# Mutating a nanobody against HPr

The target is the phosphocarrier protein HPr from Desulfovibrionales.

Target sequence: MNTTDAITKQVYIRNELGLHARPAAQIAQEAAKFSAHIKLKVGDMEADAKSVLDILSLAAARGKSITLQAHGQDAEKAVGHLERFFLDGFGES

Starting nanobody, numbered sequentially along the chain: QVQLVESGGGLVQAGGSLRLSCAVSGRTLNIIAFGWFRQAPGKEREFVAGIRISDGETYVADSAKGRFTISRDNAKNSVYLQMDSLKPEDTALYYCAALRATRKEGSDTFTIEFYWGQGTQVTVSS

Folding the sequences together gives this model.
């Protein structure tokens, strides 16, 4: 089966400080473990989840809904892994 | 270790311009990006602009798009933030940052670290 379907999930910012330097770095580190192309989308903006600078430019605050989208052989694993990271609030209150 | 020293801050009227400089020295191995962040009184430090070393691609936060430009001069080991059309809400302590990415021992993963300067004050009067 040769399909190029993207895996998509909605995730939310749960931590008080949002996507500041520390979570941005952590997201990029975790995303880099996967070969899939991974994007974070907020409104009209999108970011490469493997790029700390892209993530920081989203300026996503607590309560923001983010579309997590991945394409590639390990896309489902990548989305699942990153979703858990968002649910944990990046280890912050 | 890498050292970052900001300069160029000051007092300016709304609508004016400033150019911030960041002198980069020390150990630069595995530095993959430079950036500018700012912190206003009572607020969190926020991203302003960044530049990727590998290809020079720049990134600017939505609040500064069209007004601020980040650049880098390798010969002078310096990073700049050109700030135009300044507004009172741009008043903040501006920090230069370097981003280091190093591969963890025996692993396919990276450790990512931020290094910070001490900041330069920008004050925009109305």
């Amino acid at each position: 089966m040769n399909t190029t379907d993207a895996i998509t999930k909605q995730v939310y910012i749960r931590n008080e400080l949002g996507l500041h330097a520390r979570p941005a770095a952590q997201i990029a580190q975790e995303a880099a473990k996967f070969s899939a192309h991974i994007k974070l989308k907020v409104g009209d903006m999108e970011a490469d989840a493997k790029s700390v600078l892209d993530i920081l430019s989203l300026a996503a605050a607590r309560g923001k809904s983010i579309t997590l989208q991945a394409h590639g052989q390990d896309a489902e694993k990548a989305v699942g892994h990153l979703e858990r990271f968002f649910l944990d609030g990046f280890g912050e209150s | 270790q890498v050292q970052l020293v900001e300069s160029g801050g000051g007092l300016v009227q709304a609508g004016g311009s400033l150019r911030l400089s960041c002198a980069v020295s020390g150990r630069t191995l595995n530095i993959i990006a430079f950036g500018w962040f700012r912190q206003a009184p009572g607020k969190e430090r926020e991203f302003v602009a960044g530049i990727r070393i590998s290809d020079g691609e720049t990134y600017v936060a939505d609040s500064a798009k069209g007004r601020f430009t980040i650049s880098r001069d390798n010969a002078k080991n310096s990073v700049y933030l050109q700030m135009d059309s300044l507004k009172p809400e741009d008043t903040a302590l501006y920090y230069c940052a370097a981003l280091r990415a190093t591969r963890k021992e025996g692993s396919d993963t990276f450790t990512i670290e931020f290094y910070w300067g001490q900041g330069t004050q920008v004050t925009v009067s109305s």

All structures and outcomes here come from computation, and none reflects a measured affinity.

## Trial 1: G to L at position 50

With G to L at position 50, in CDR2, the nanobody is predicted to bind far more weakly. G50 only grazes the target's L53, and the L50 variant has no reliable placement on HPr. Glycine has no side chain, so a leucine probably crowds the space that L53 occupies. The starting design remains the parent sequence.

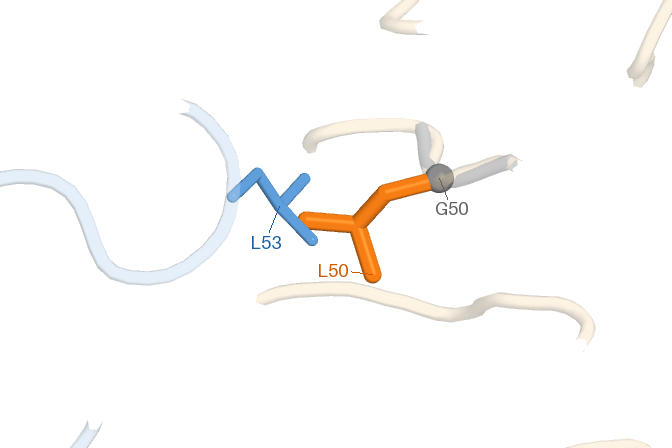
G to L at position 50 near the target's L53, with the variant overlaid on the parent's pose, the old residue in gray, the new one in orange and the target in blue. These views use one predicted model apiece and draw its polar contacts as dashes; the text follows the consensus of the predictions, so the two can differ.

## Trial 2: T to D at position 109

The mutation T to D at position 109, in CDR3, gives a design predicted to bind more tightly. T109 rests against the target's K33, on a helix, and D109 keeps that contact. A negative carboxylate beside a positive lysine is a plausible source of the gain, although the model shows no specific salt bridge. D109 enters the parent sequence.

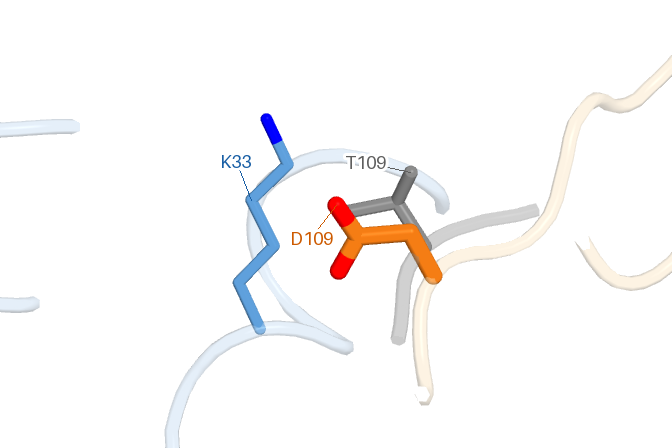
T to D at position 109, with the target's K33.

## Trial 3: I to L at position 112

Changing I to L at position 112, in CDR3, leads to much weaker predicted binding. I112 lies against the target's A25, Q29 and V52, and its backbone forms a hydrogen bond with Q29. With L112, the model cannot settle on a complex. The two side chains match in size and hydrophobicity but branch at different carbons, which suggests that this site is sensitive to shape. I112 stays.

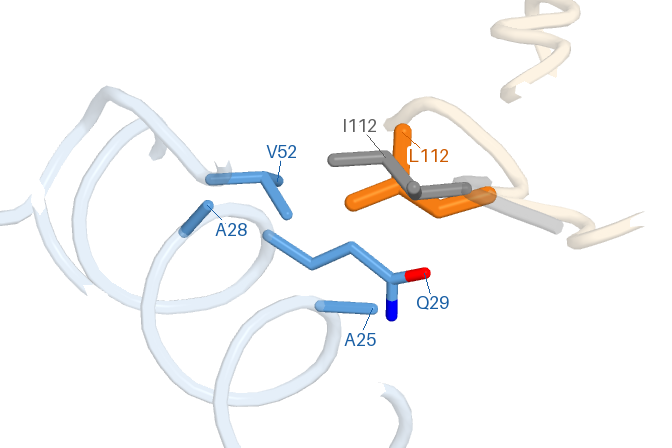
I to L at position 112, overlaid on the parent's pose, with the target's A25, A28, Q29 and V52.

## Trial 4: F to N at position 110

The variant with F to N at position 110, also in CDR3, is predicted to bind far more weakly. F110 meets the target's A32 in the starting design, but in the current parent it only brushes Q29. So light a contact does little to explain why N110 leaves the complex uncertain. A hydrophobic side chain here may support the loop or cover the nearby helix in a way that a small polar amide cannot. The mutation is dropped.

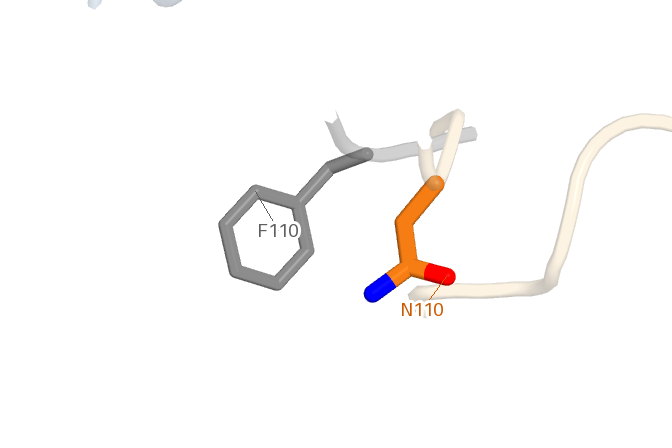
F to N at position 110, overlaid on the parent's pose, with no target residue near enough to draw.

## Trial 5: A to V at position 33

Predicted binding is much weaker after A to V at position 33, in CDR1. The methyl group of A33 sits against the target's L53, whereas the V33 variant yields no dependable binding geometry. Valine is also nonpolar, so its extra bulk is the likely problem. As at binder position 50, there seems to be little spare room around L53. The parent sequence keeps A33.

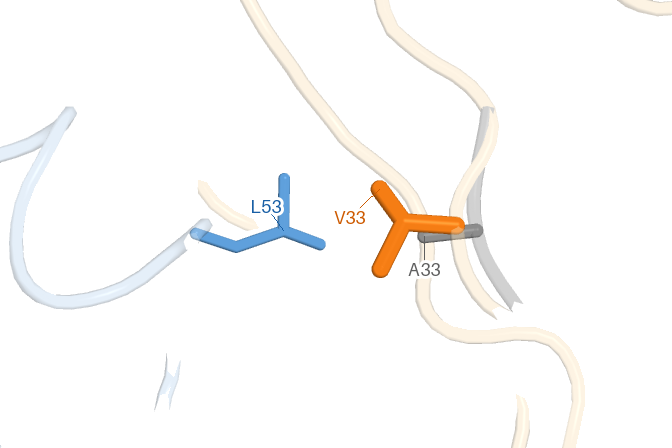
A to V at position 33, overlaid on the parent's pose, with the target's L53.

## Trial 6: F to E at position 114

With F to E at position 114, in CDR3, the design is expected to bind far more weakly. The F114 ring covers the target's A21, A25 and V52, a nonpolar patch on its helices. No convincing complex emerges for E114. Glutamate would remove the ring and bury a charge among side chains that cannot compensate for it, which probably accounts for the loss. F114 is retained.

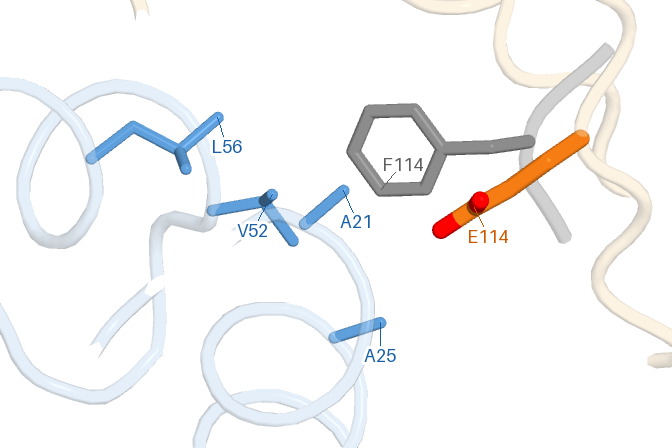
F to E at position 114, overlaid on the parent's pose, with the target's A21, A25, V52 and L56.

## Trial 7: I to Y at position 112

The mutation I to Y at position 112 leaves predicted binding about the same. Y112 preserves the contacts that I112 makes with the target's A25, Q29 and V52, along with the backbone hydrogen bond to Q29, and it also reaches A28. The site can therefore accommodate a large ring in this parent, though the added contact brings no clear benefit. Since leucine fares so poorly, fit seems to matter more than volume alone. The parent sequence is unchanged.

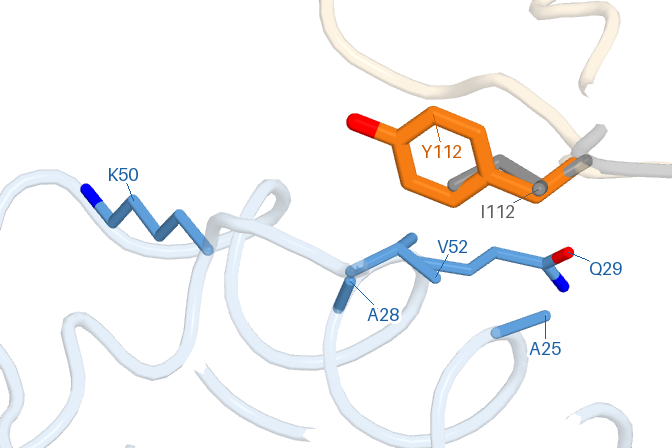
I to Y at position 112, with the target's A25, A28, Q29, K50 and V52.

## Trial 8: I to G at position 112

After I to G at position 112, the nanobody is predicted to bind much more weakly. The isoleucine surface that meets the target's A25, Q29 and V52 is gone, and the modelled complex becomes unreliable. Glycine could in principle still make the backbone hydrogen bond to Q29, but a well-fitting side chain is probably needed to hold the loop there. I112 remains.

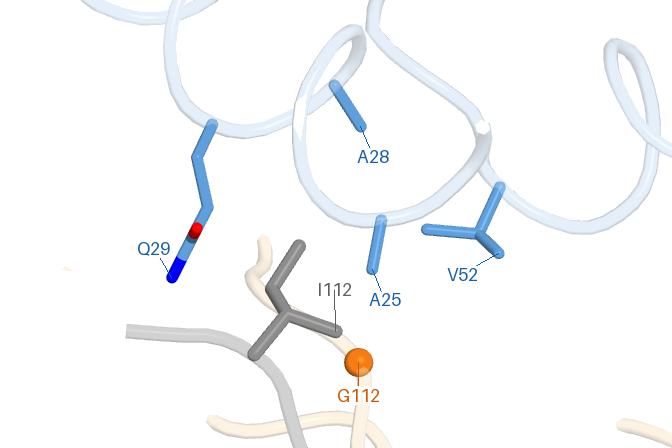
I to G at position 112, with the target's A25, A28, Q29 and V52.

## Trial 9: Y to L at position 59

Much weaker binding is predicted for Y to L at position 59, in CDR2. Y59 lies against the target's L53 and D54. It also forms a hydrogen bond with D54 in the starting design, though that bond is not seen in the current parent. The L59 variant finds no well-defined position on HPr. Tyrosine may suit this mixed surface by offering a flat ring to L53 and a hydroxyl near D54, both of which leucine lacks. Y59 is kept.

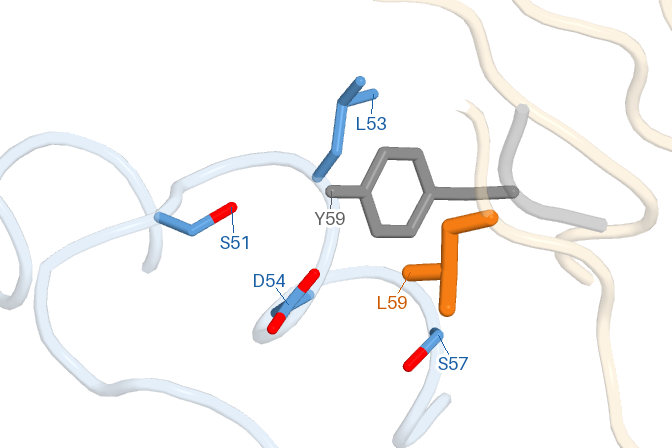
Y to L at position 59, overlaid on the parent's pose, with the target's S51, L53, D54 and S57.

## Trial 10: F to I at position 110

The design carrying F to I at position 110 is predicted to bind more tightly. Where F110 only skims the target's Q29, I110 settles against both Q29 and A32. The binder's I112 also gains a contact with the target's A28. A compact hydrophobic side chain seems to seat this stretch of CDR3 more closely on the helix, and the poor result with asparagine fits a preference for nonpolar character. I110 joins D109 in the parent sequence.

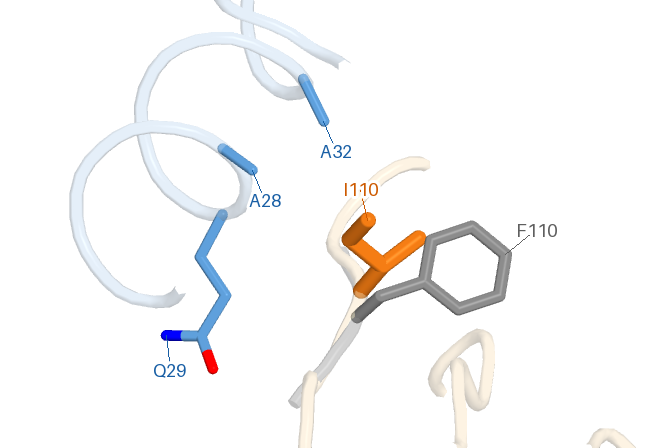
F to I at position 110, with the target's A28, Q29 and A32.

## Trial 11: L to I at position 99

Changing L to I at position 99, in CDR3, makes predicted binding tighter. L99 presses against the target's V52, while I99 makes only glancing contact with V52 and L53. Its own contacts therefore do not explain the gain. However, the binder's F114 now reaches the target's L56, so the altered branching may let the neighboring ring sit better on the hydrophobic patch. I99 is carried forward with D109 and I110.

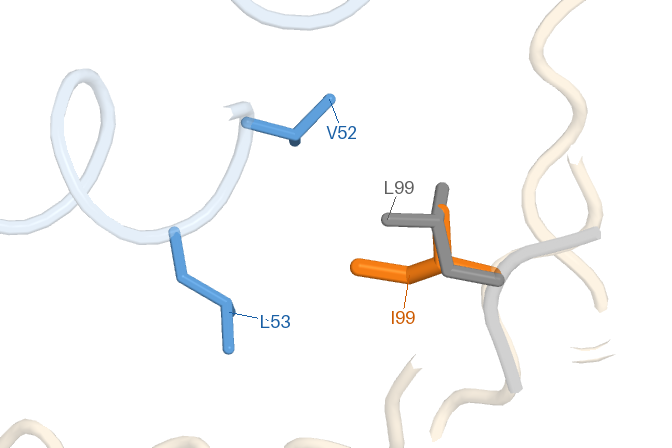
L to I at position 99, with the target's V52 and L53.

## Trial 12: A to G at position 33

With A to G at position 33, predicted binding is essentially unchanged. Removing the methyl group reduces the contact with the target's L53 to a light touch. The binder's I99 now sits firmly against the target's V52 and L53, while I112 loses its contact with V52. These shifts may offset one another. Taken with the valine result, this suggests that position 33 tolerates shrinking much better than growing. The parent sequence keeps A33.

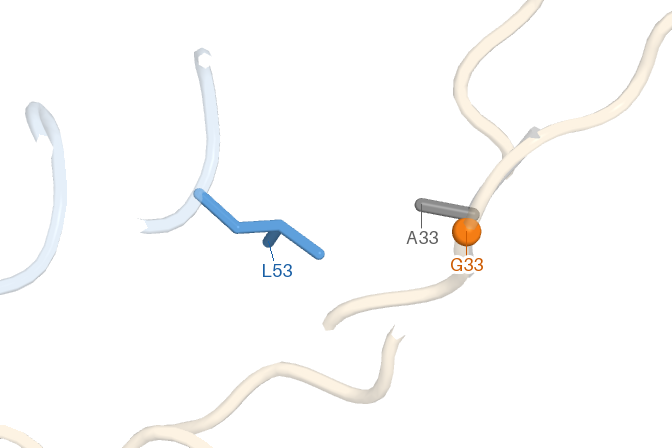
A to G at position 33, with the target's L53.

## Trial 13: G to S at position 50

The mutation G to S at position 50 is predicted to weaken binding greatly. G50 still makes only marginal contact with the target's L53, yet even serine leaves the model without a trustworthy complex. A small polar side chain and a larger nonpolar one thus both fare badly here. The position may have no room for any side chain, or its backbone may depend on glycine. G50 stays.

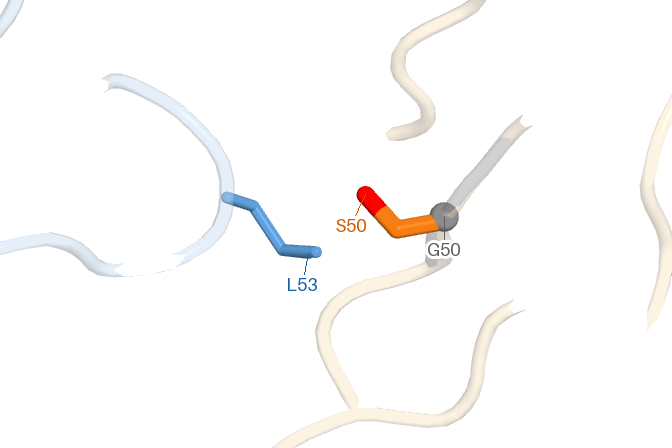
G to S at position 50, overlaid on the parent's pose, with the target's L53.

## Trial 14: I to Y at position 112

Made in the parent that now carries I99 and I110, I to Y at position 112 gives a design predicted to bind more weakly. Y112 contacts the same target residues as I112, namely A25, A28, Q29 and V52, but the backbone hydrogen bond to Q29 disappears. The binder's I110 also loses its hold on Q29 and A32, although I99 gains contact with the target's L53.

The ring probably displaces the closely seated loop. A mutation that is neutral in trial 7 can evidently become costly once its neighbors change. I112 is retained.

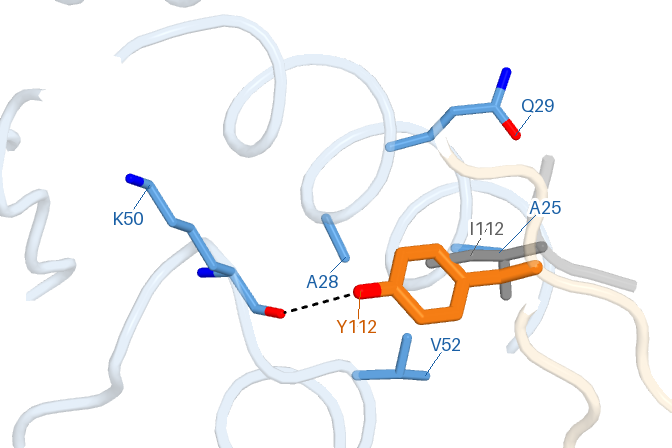
I to Y at position 112, with the target's A25, A28, Q29, K50 and V52.

## Trial 15: K to D at position 104

Predicted binding hardly changes with K to D at position 104, in CDR3. Neither K104 nor D104 has a persistent contact with HPr. The indifference to a charge reversal suggests that the benefit of D109 is local, rather than a general reward for a more negative loop. The mutation is not adopted.

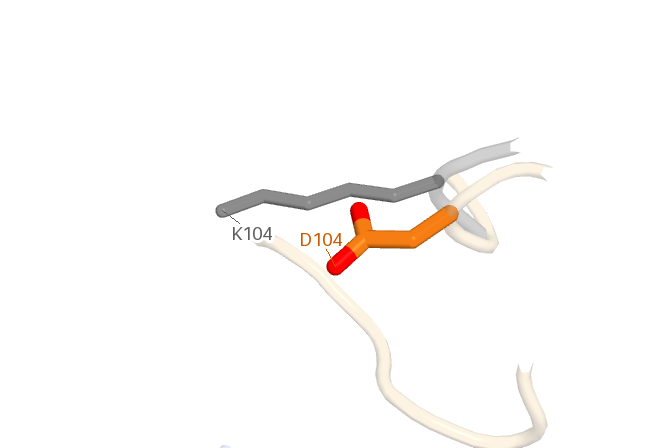
K to D at position 104, with no target residue close enough to show.

## Trial 16: F to H at position 114

With F to H at position 114, the nanobody is predicted to bind far more weakly. F114 here spans the target's A21, A25, V52 and L56, and the H114 variant cannot be placed with confidence. Histidine keeps a flat ring, but a smaller and more polar one. Together with the glutamate result, this points to a need for a broad nonpolar surface. F114 stays in the parent sequence.

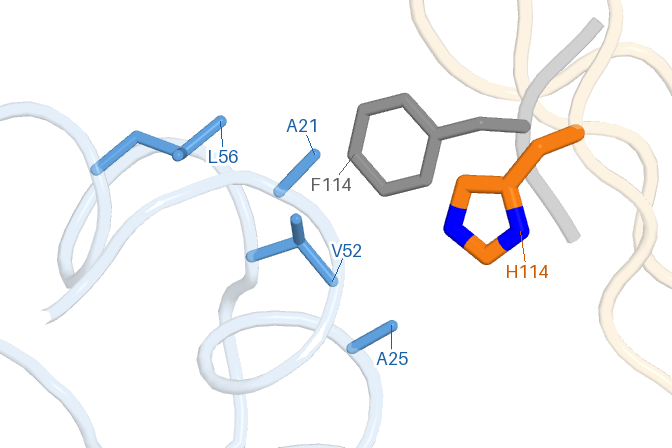
F to H at position 114, overlaid on the parent's pose, with the target's A21, A25, V52 and L56.

## Trial 17: E to P at position 105

The variant with E to P at position 105, in CDR3, is predicted to bind about as tightly as the parent sequence. Neither residue engages the target consistently. Proline removes a charge and restricts the backbone, but this part of the loop appears to absorb both changes without disturbing the interface. E105 is kept.

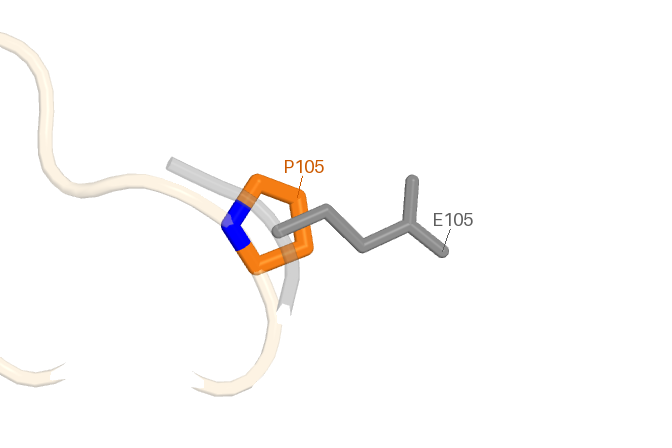
E to P at position 105, with no target residue within drawing range.

## The final design

The best design is the one from trial 11, combining T to D at position 109, F to I at position 110 and L to I at position 99. It is predicted to bind far more tightly than the starting nanobody, and its interface is modelled with confidence.

Final sequence: QVQLVESGGGLVQAGGSLRLSCAVSGRTLNIIAFGWFRQAPGKEREFVAGIRISDGETYVADSAKGRFTISRDNAKNSVYLQMDSLKPEDTALYYCAAIRATRKEGSDDITIEFYWGQGTQVTVSS

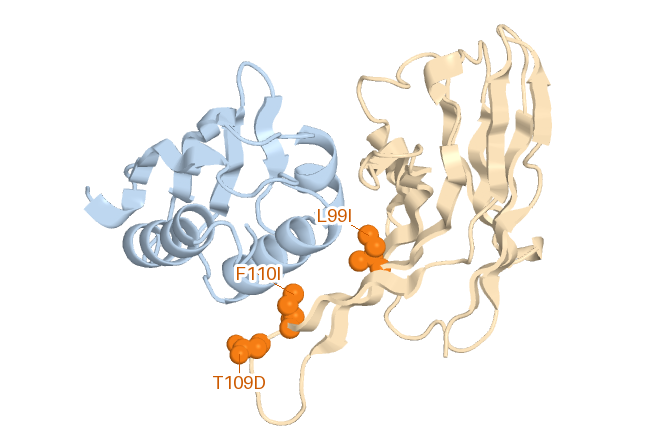
The whole final complex, with the target in pale blue, the nanobody in pale orange and the side chains that differ from the start as orange spheres.

## What this target wants from a binder

The predictions favor close, mostly hydrophobic contact with the helical face of HPr. In CDR3, F114 provides a nonpolar ring over the target's A21, A25, V52 and L56. I112 fits against A25, A28, Q29 and V52 while its backbone bonds to Q29, and a compact I110 covers Q29 and A32. Isoleucine at binder position 99 and aspartate at 109 are also favored, though neither is a firm contact in the final model.

Around the target's L53, the predictions favor glycine at binder position 50, alanine or glycine at 33, and Y59, which forms a hydrogen bond with the target's D54 in the final complex. The framework completes the interface: F37 meets the target's A21 and L56, F47 meets L53, L56 and S57, W116 meets A21, and E44 meets L17. These framework positions are not varied, so their preferences remain untested.

The models argue against added bulk at binder positions 33 and 50, polar replacements at 110 and 114, and leucine at 59. At 112, leucine and glycine are strongly disfavored, and tyrosine becomes a liability once I99 and I110 are present. The mutations tried at 104 and 105, away from the interface, make little predicted difference.